Q: The target is small ribosomal subunit protein bS6 from Planctomycetota: MAERLYECMFLLDSGRYAQDPQGTEKIVQEILERCEAELVVSTPWQEGKLAYEIDGHRKGLHYLTYFKMDASQVTAFARICKLNEVVIRQLLLDHDEKLFSLLTQQVQPPESEESQEEPVAVGAGAEKSSTDDASSTEGDK

The starting minibinder is: ETLREAAKEFFEEIKENKDEYGEKIKSLKFYIYFEEKFMEYLEEQGEDPSEDSSEVFREFWLEFINQ

Modelled complex:
């Protein structure tokens, strides 16, 4: 059993998020806790219409997370997400340490190192535009 | 059949993007971006995107980023 570094893009019910952003984020946090995952960083990323209808939803909020979790929990993670009505879809990938570090760094810019109020929320993953810094990665697949 | 052929053509077309973006193309932000482009490509071919389309995209994507 080995801890791995995961990127997960949650697609969340955007209506629920608009009504109660904190409660919706708490649901994601509870899913991670059930899988004994350690959240590194998270941020809402983009809201928009879906390319096809999923479980009656034509739109949703993509919510990006980076966390550490034991690989044995992957199947349970997928099941918990499928059973949760707020989670419309989830995409889960593991990354090697270099790529994980690069991706998490781009979500949380270095300039706000001590700012705990906004480590996850304020456009950190989208530095606006330009290309992300190039970084090569060695897959630990 | 037609869906998998479309996927083959789509990934041949974006092959050069791997060099342009390097390892960042493996991120889920790029997954979502290219998935949306693939669905638009399917619509241009007269097909309706569906869960089957998404599953085929995922299959080809995983092979694509592991090359």

A: Every structure and outcome here is a computed prediction, and none comes from an assay.

Q: The first round makes Leu28Met and Glu35Ala in the binder's second helix. Leu28 rests against target Glu7, Cys8, Met9, Leu91 and Leu93, with a backbone hydrogen bond to Glu7. Glu35 forms a salt bridge with target Arg89. What's the predicted effect on binding?

A: Negative, and strongly so. No reliable bound arrangement emerges. Methionine may fit poorly and alanine cannot pair with arginine, but their effects can't be separated. The starting design remains the parent.

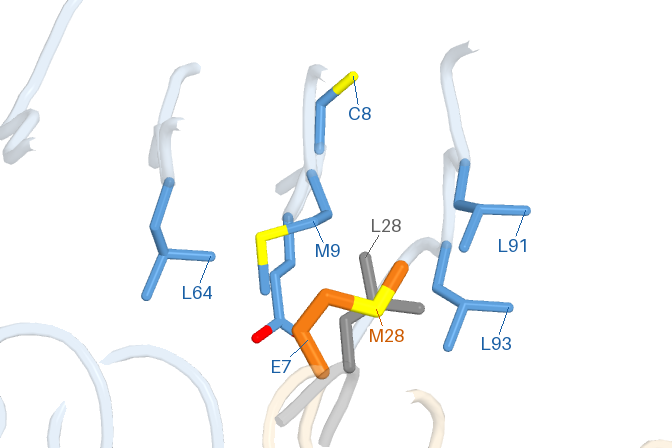
Leu28Met on the parent's pose near target Glu7, Met9 and Leu93, with the old side chain gray, the new one orange and target residues blue. Only one of the repeated predictions is pictured each time, with dashes for its possible hydrogen bonds; a bond that most other predictions lack is treated as absent in the text.

Q: Assume Leu28Phe is introduced at that same site, with Ser50Val in a loop that grazes target Tyr52. Is binding predicted to drop?

A: Yes, steeply, and the complex can't be modelled with confidence. A rigid ring may be too bulky against the target's strands, though valine could contribute.

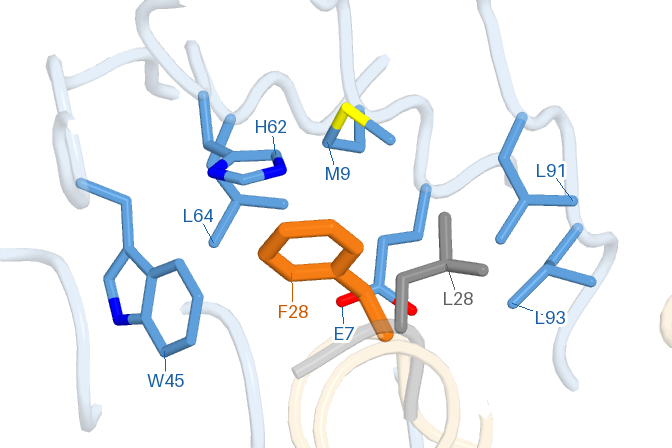
Leu28Phe near target Glu7, Met9, Leu91 and Leu93.

Q: Next come Glu23Arg, Ile32Leu and Ser54Lys. Glu23 brushes target Leu99, Ile32 sits against target Met9, Trp45 and His62, and Ser54 hydrogen-bonds to target Tyr52. True or false: this variant would outperform the parent.

A: False, it is predicted to fall far short, with no dependable pose. Lysine might disrupt the serine's bond and be repelled by target Arg89, but no single cause is isolated.

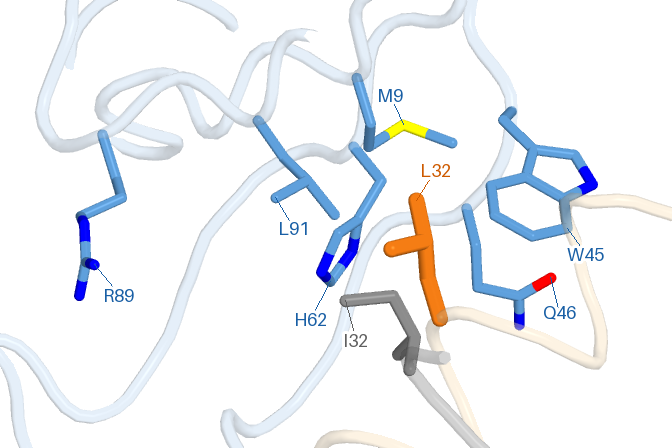
Ile32Leu near target Met9, Trp45 and His62.

Q: What's the predicted effect of Lys24Arg and Ser50Gly? Both are loop positions, with Lys24 leaning on target Leu102 and Ser50 skimming target Tyr52.

A: Neutral, so the parent stays. Arg24 keeps Leu102 and reaches target Gln106, Gly50 still skims Tyr52, and binder Glu36 meets target Ala51. Trading one long, positive side chain for another seems to change little.

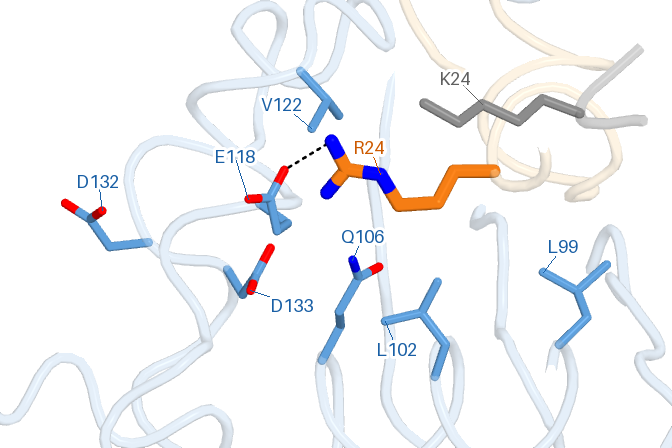
Lys24Arg near target Leu99, Leu102 and Gln106.

Q: Assume Glu23Asn and Lys24Leu, where the old residues lightly touch target Leu99 and lie against target Leu102, respectively. Is binding predicted to drop?

A: No, it's predicted to stay about level. Both contacts persist, which suggests neither charge is essential.

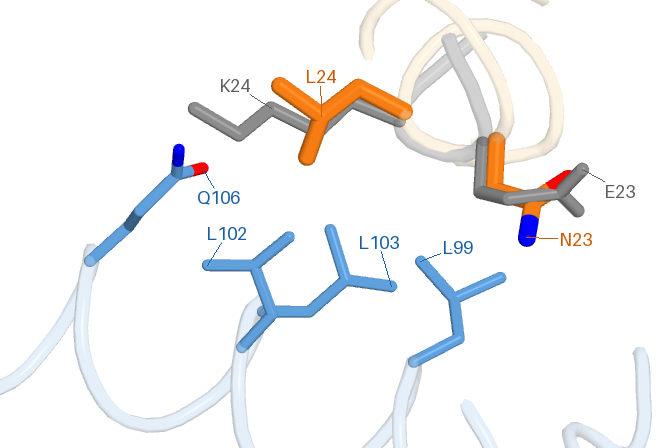
Lys24Leu and Glu23Asn near target Leu99, Leu102 and Leu103.

Q: Tyr31Val and Glu35Trp replace the ring on target Leu91 and the partner of target Arg89. True or false: this variant would bind better than the parent.

A: False, it is predicted to do much worse, and its placement is uncertain. Valine may cover Leu91 poorly, while tryptophan adds bulk and removes the complementary charge. Either could be responsible.

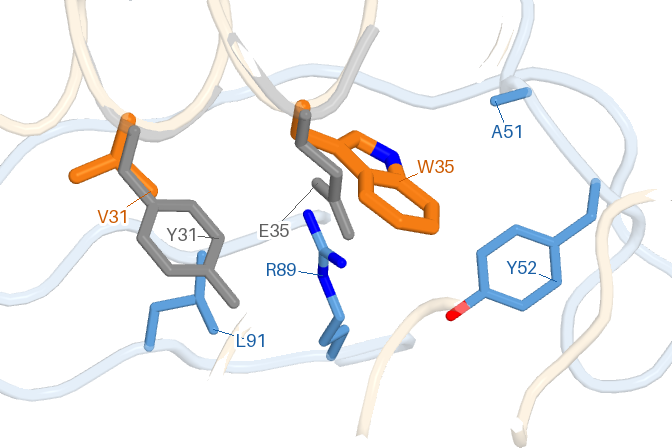
Glu35Trp and Tyr31Val on the parent's pose near target Tyr52, Arg89 and Leu91.

Q: Now Lys24Thr, Lys29Tyr and Asn66Lys. Lys24 meets target Leu102, Lys29 lies along target Trp45 and Leu64, and Asn66 has no lasting contact. What's the predicted effect?

A: Negative. Thr24 touches both Leu102 and target Leu103, and Lys66 stays free, but Tyr29 keeps only Trp45. Lysine's flexible carbon chain may follow this surface better than a ring does.

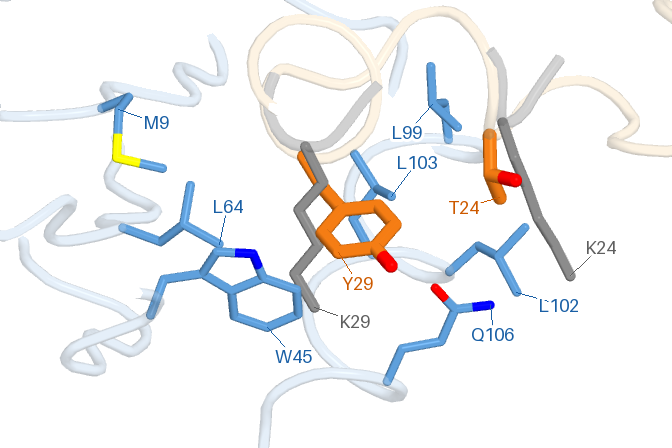
Lys24Thr and Lys29Tyr near target Trp45, Leu64, Leu102 and Leu103.

Q: Assume Glu20Lys, Lys24Met and Tyr33Ile. Of the old residues, only Lys24 steadily touches the target, at Leu102. Is binding predicted to drop?

A: No, it's predicted to rise, and this variant becomes the parent. The binder shifts, Met24 settles against target Leu103 and Gln106, and Ile33 reaches target Trp45. Lys20 makes no steady contact. The added nonpolar packing is a plausible reason, though the credit belongs to the set.

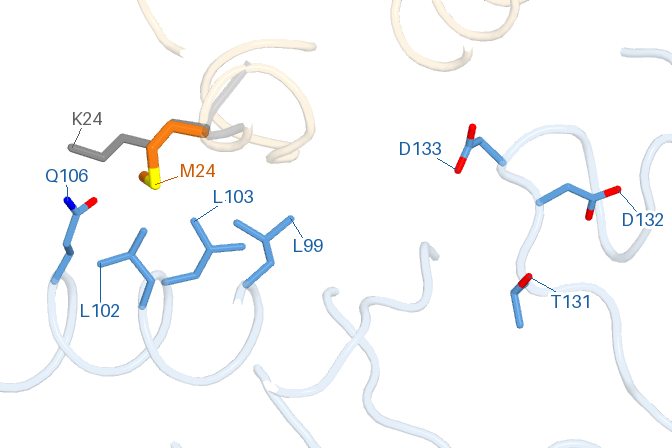
Lys24Met near target Leu102, Leu103 and Gln106.

Q: The next round makes Leu28Ala and Glu44Lys. Leu28 still contacts target Glu7, Cys8, Met9, Leu91 and Leu93, while Glu44 is off the interface. True or false: this variant would outperform the new parent.

A: True, it is predicted to bind better, and both substitutions are carried forward. Ala28 keeps the backbone bond and packs only on Glu7 and Met9, while Lys44 stays clear. A small side chain may let the helix seat more comfortably, which fits the methionine and phenylalanine results. The charge reversal could also help.

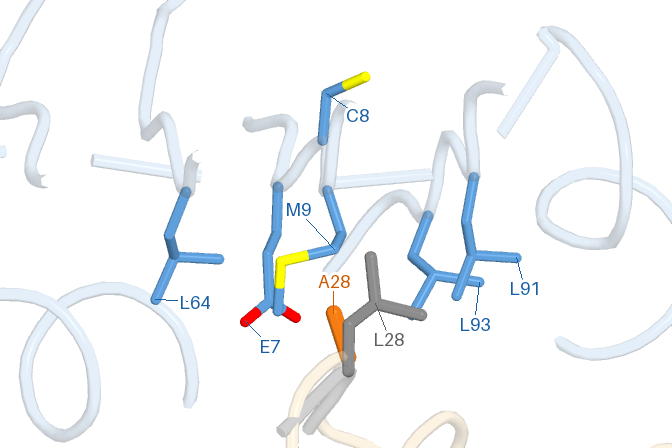
Leu28Ala near target Glu7, Met9, Leu91 and Leu93.

Q: What's the predicted effect of Ile32Leu, Glu35Lys and Arg58Phe? Ile32 contacts target Met9, Trp45 and His62, Glu35 pairs with target Arg89, and Arg58 has no steady partner.

A: Negative. Leu32 keeps the same neighbors, but Lys35 only grazes target Tyr52, and Phe58 just reaches target Leu91. The pose shifts, bringing binder Glu51 to Arg89 and Trp61 to target Leu93, while binder Ser54 loses a hydrogen bond to Arg89. Putting a positive charge where the arginine's partner was may cost more than these gains repay.

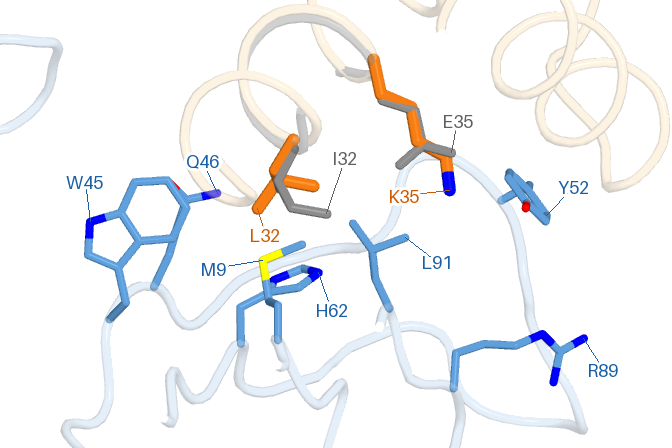
Ile32Leu and Glu35Lys near target Met9, Trp45, His62 and Arg89.

Q: Assume Ser27Ala, Ile33Ala and Leu62Arg. Ser27 rests on target Leu103, Ile33 rests on target Trp45, and Leu62 makes no lasting contact. Is binding predicted to drop?

A: Yes, sharply. Ala27 holds Leu103 and Arg62 stays clear, but Ala33 falls short of Trp45. The binder moves, and its Lys29 leaves target Leu64 and bonds to target Gln106. Lost nonpolar packing around the tryptophan is one likely contributor.

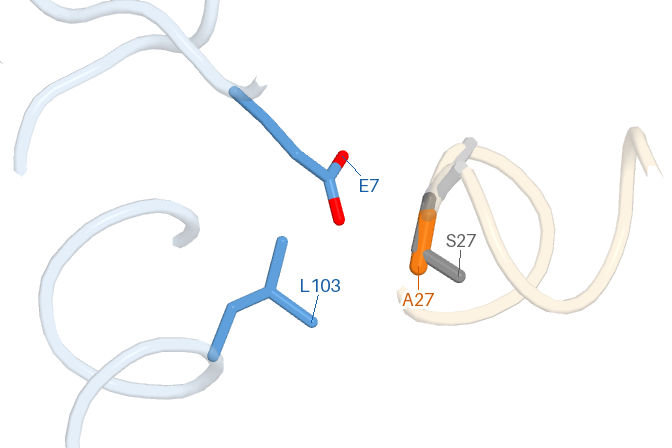
Ser27Ala near target Glu7 and Leu103.

Q: Then come Ser54His and Leu62Lys. Ser54 now hydrogen-bonds to target Tyr52 and Arg89, and Leu62 has no target partner. True or false: this variant would beat the parent.

A: False, the two are predicted to roughly tie, so the parent stands. His54 lies against both residues and bonds to Arg89, while Lys62 stays free. In the shifted pose, binder Glu51 takes over the salt bridge from Glu35, perhaps compensating for its loss.

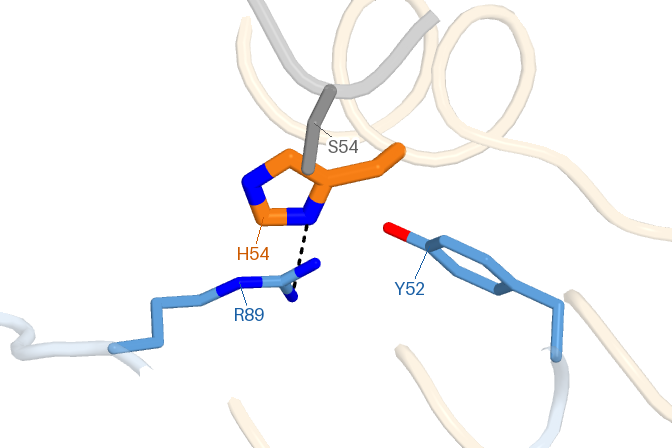
Ser54His near target Tyr52 and Arg89.

Q: What's the predicted effect of Tyr31His, Ile32Val and Arg58Glu? Tyr31 covers target Leu91, Ile32 meets target Met9, Trp45 and His62, and Arg58 is off the interface.

A: Neutral. His31 and Val32 retain those contacts, and Glu58 adds none. Binder Ser54 loses its bond to target Tyr52, while binder Glu23 moves away from the like charge of target Asp96. A smaller ring and a smaller branched side chain appear sufficient here.

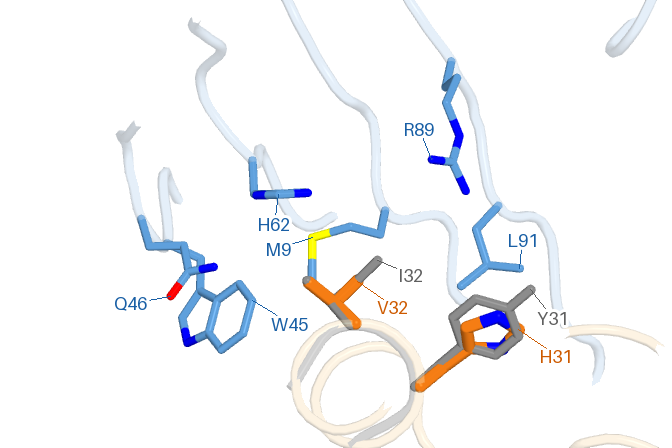
Ile32Val and Tyr31His near target Met9, Trp45, His62 and Leu91.

Q: Assume Lys26Pro, Tyr31Phe and Ser50Leu. Lys26 brushes target Glu7, Leu93, His95 and Leu99, Tyr31 lies on target Leu91, and Ser50 skims target Tyr52. Is binding predicted to drop?

A: Yes, by a wide margin. Pro26 sits against Leu99 and Phe31 keeps Leu91, but Leu50 loses touch. As the pose changes, binder Glu36 loses its hydrogen bond to target Gln46, and binder Pro49 leaves target Ala51. Altered loop shapes may be responsible, though the contacts don't settle it.

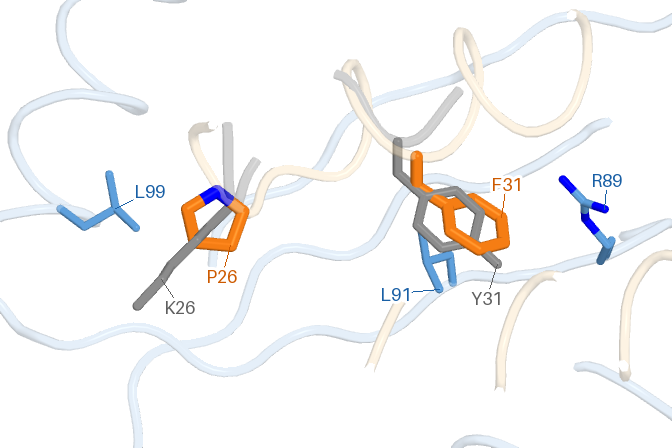
Lys26Pro and Tyr31Phe near target Arg89, Leu91 and Leu99.

Q: Ala28His and Asn66His replace the alanine against target Glu7 and Met9 and an asparagine with no steady contact. True or false: this variant would outperform the parent.

A: False, it is predicted to be far weaker, with no trustworthy pose. Crowding at position 28 is the likelier cause, echoing phenylalanine, though His66 comes with it.

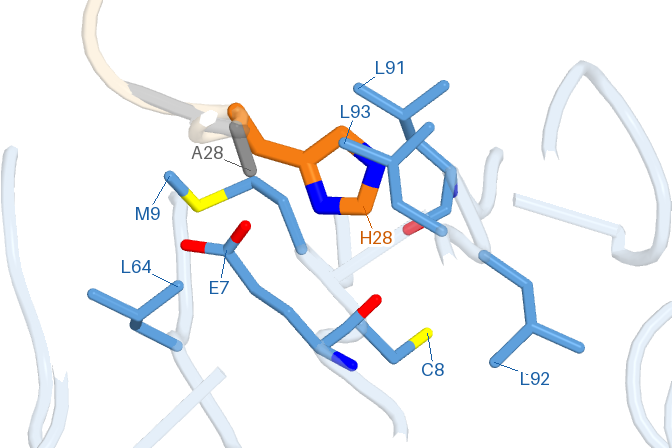
Ala28His on the parent's pose near target Glu7, Met9 and Leu93.

Q: What's the predicted effect of Met24His, Ser27Lys and Lys29Ile? In this parent, Met24 contacts target Leu102 and Leu103, Ser27 contacts Leu103, and Lys29 spans target Trp45 and Leu64.

A: Strongly negative. Lys27 keeps Leu103 and bonds to target Gln106, and Ile29 keeps both neighbors, but His24 only grazes target Leu99 and Gln106. The binder shifts and loses hydrogen bonds to target Gln46, Tyr52 and Arg89. Disturbing this end of the interface may pull the other out of alignment.

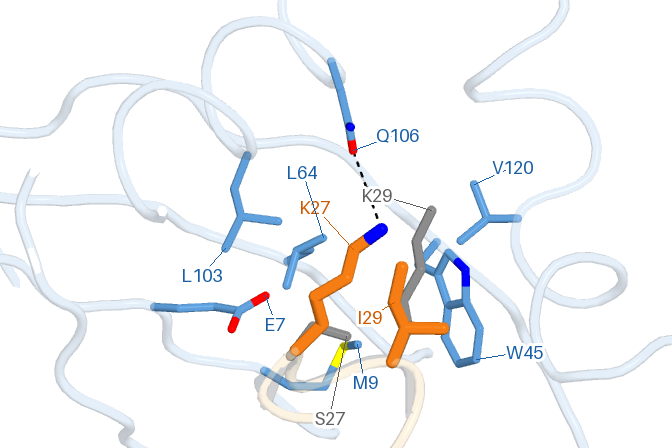
Lys29Ile and Ser27Lys near target Trp45, Leu64, Leu103 and Gln106.

Q: Which design is best overall?

A: The one carrying Glu20Lys, Lys24Met, Leu28Ala, Tyr33Ile and Glu44Lys. It has a confidently modelled interface and is predicted to bind far better than the start: ETLREAAKEFFEEIKENKDKYGEMIKSAKFYIIFEEKFMEYLEKQGEDPSEDSSEVFREFWLEFINQ

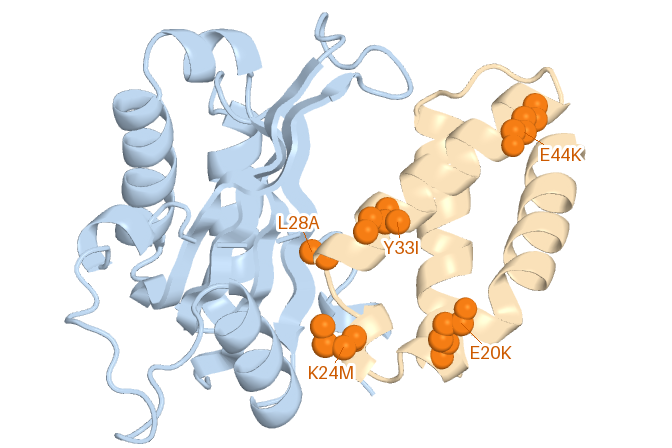
The final complex, with the target pale blue, the binder pale orange and side chains that differ from the start as orange spheres.

Q: What does this target want from a binder?

A: The predictions favor a helix seated closely on the target's strands. They favor alanine at binder position 28 beside target Glu7 and Met9, a ring such as tyrosine or histidine at 31 on target Leu91, and isoleucine or valine at 32. Ile33 and the long chain of Lys29 cover target Trp45. Position 24 accepts several side chains, with methionine on target Leu102 and Leu103 in the best design.

On the polar side, they favor an acidic partner for target Arg89, usually Glu35, supported by hydrogen bonds from binder Glu36 to target Gln46 and from binder Glu51 and Ser54 to target Tyr52.

They argue against bulky residues at 28, replacing the acid at 35, trimming 33 to alanine and giving up Lys29. Each of these lessons is tentative, because the substitutions always come in combination.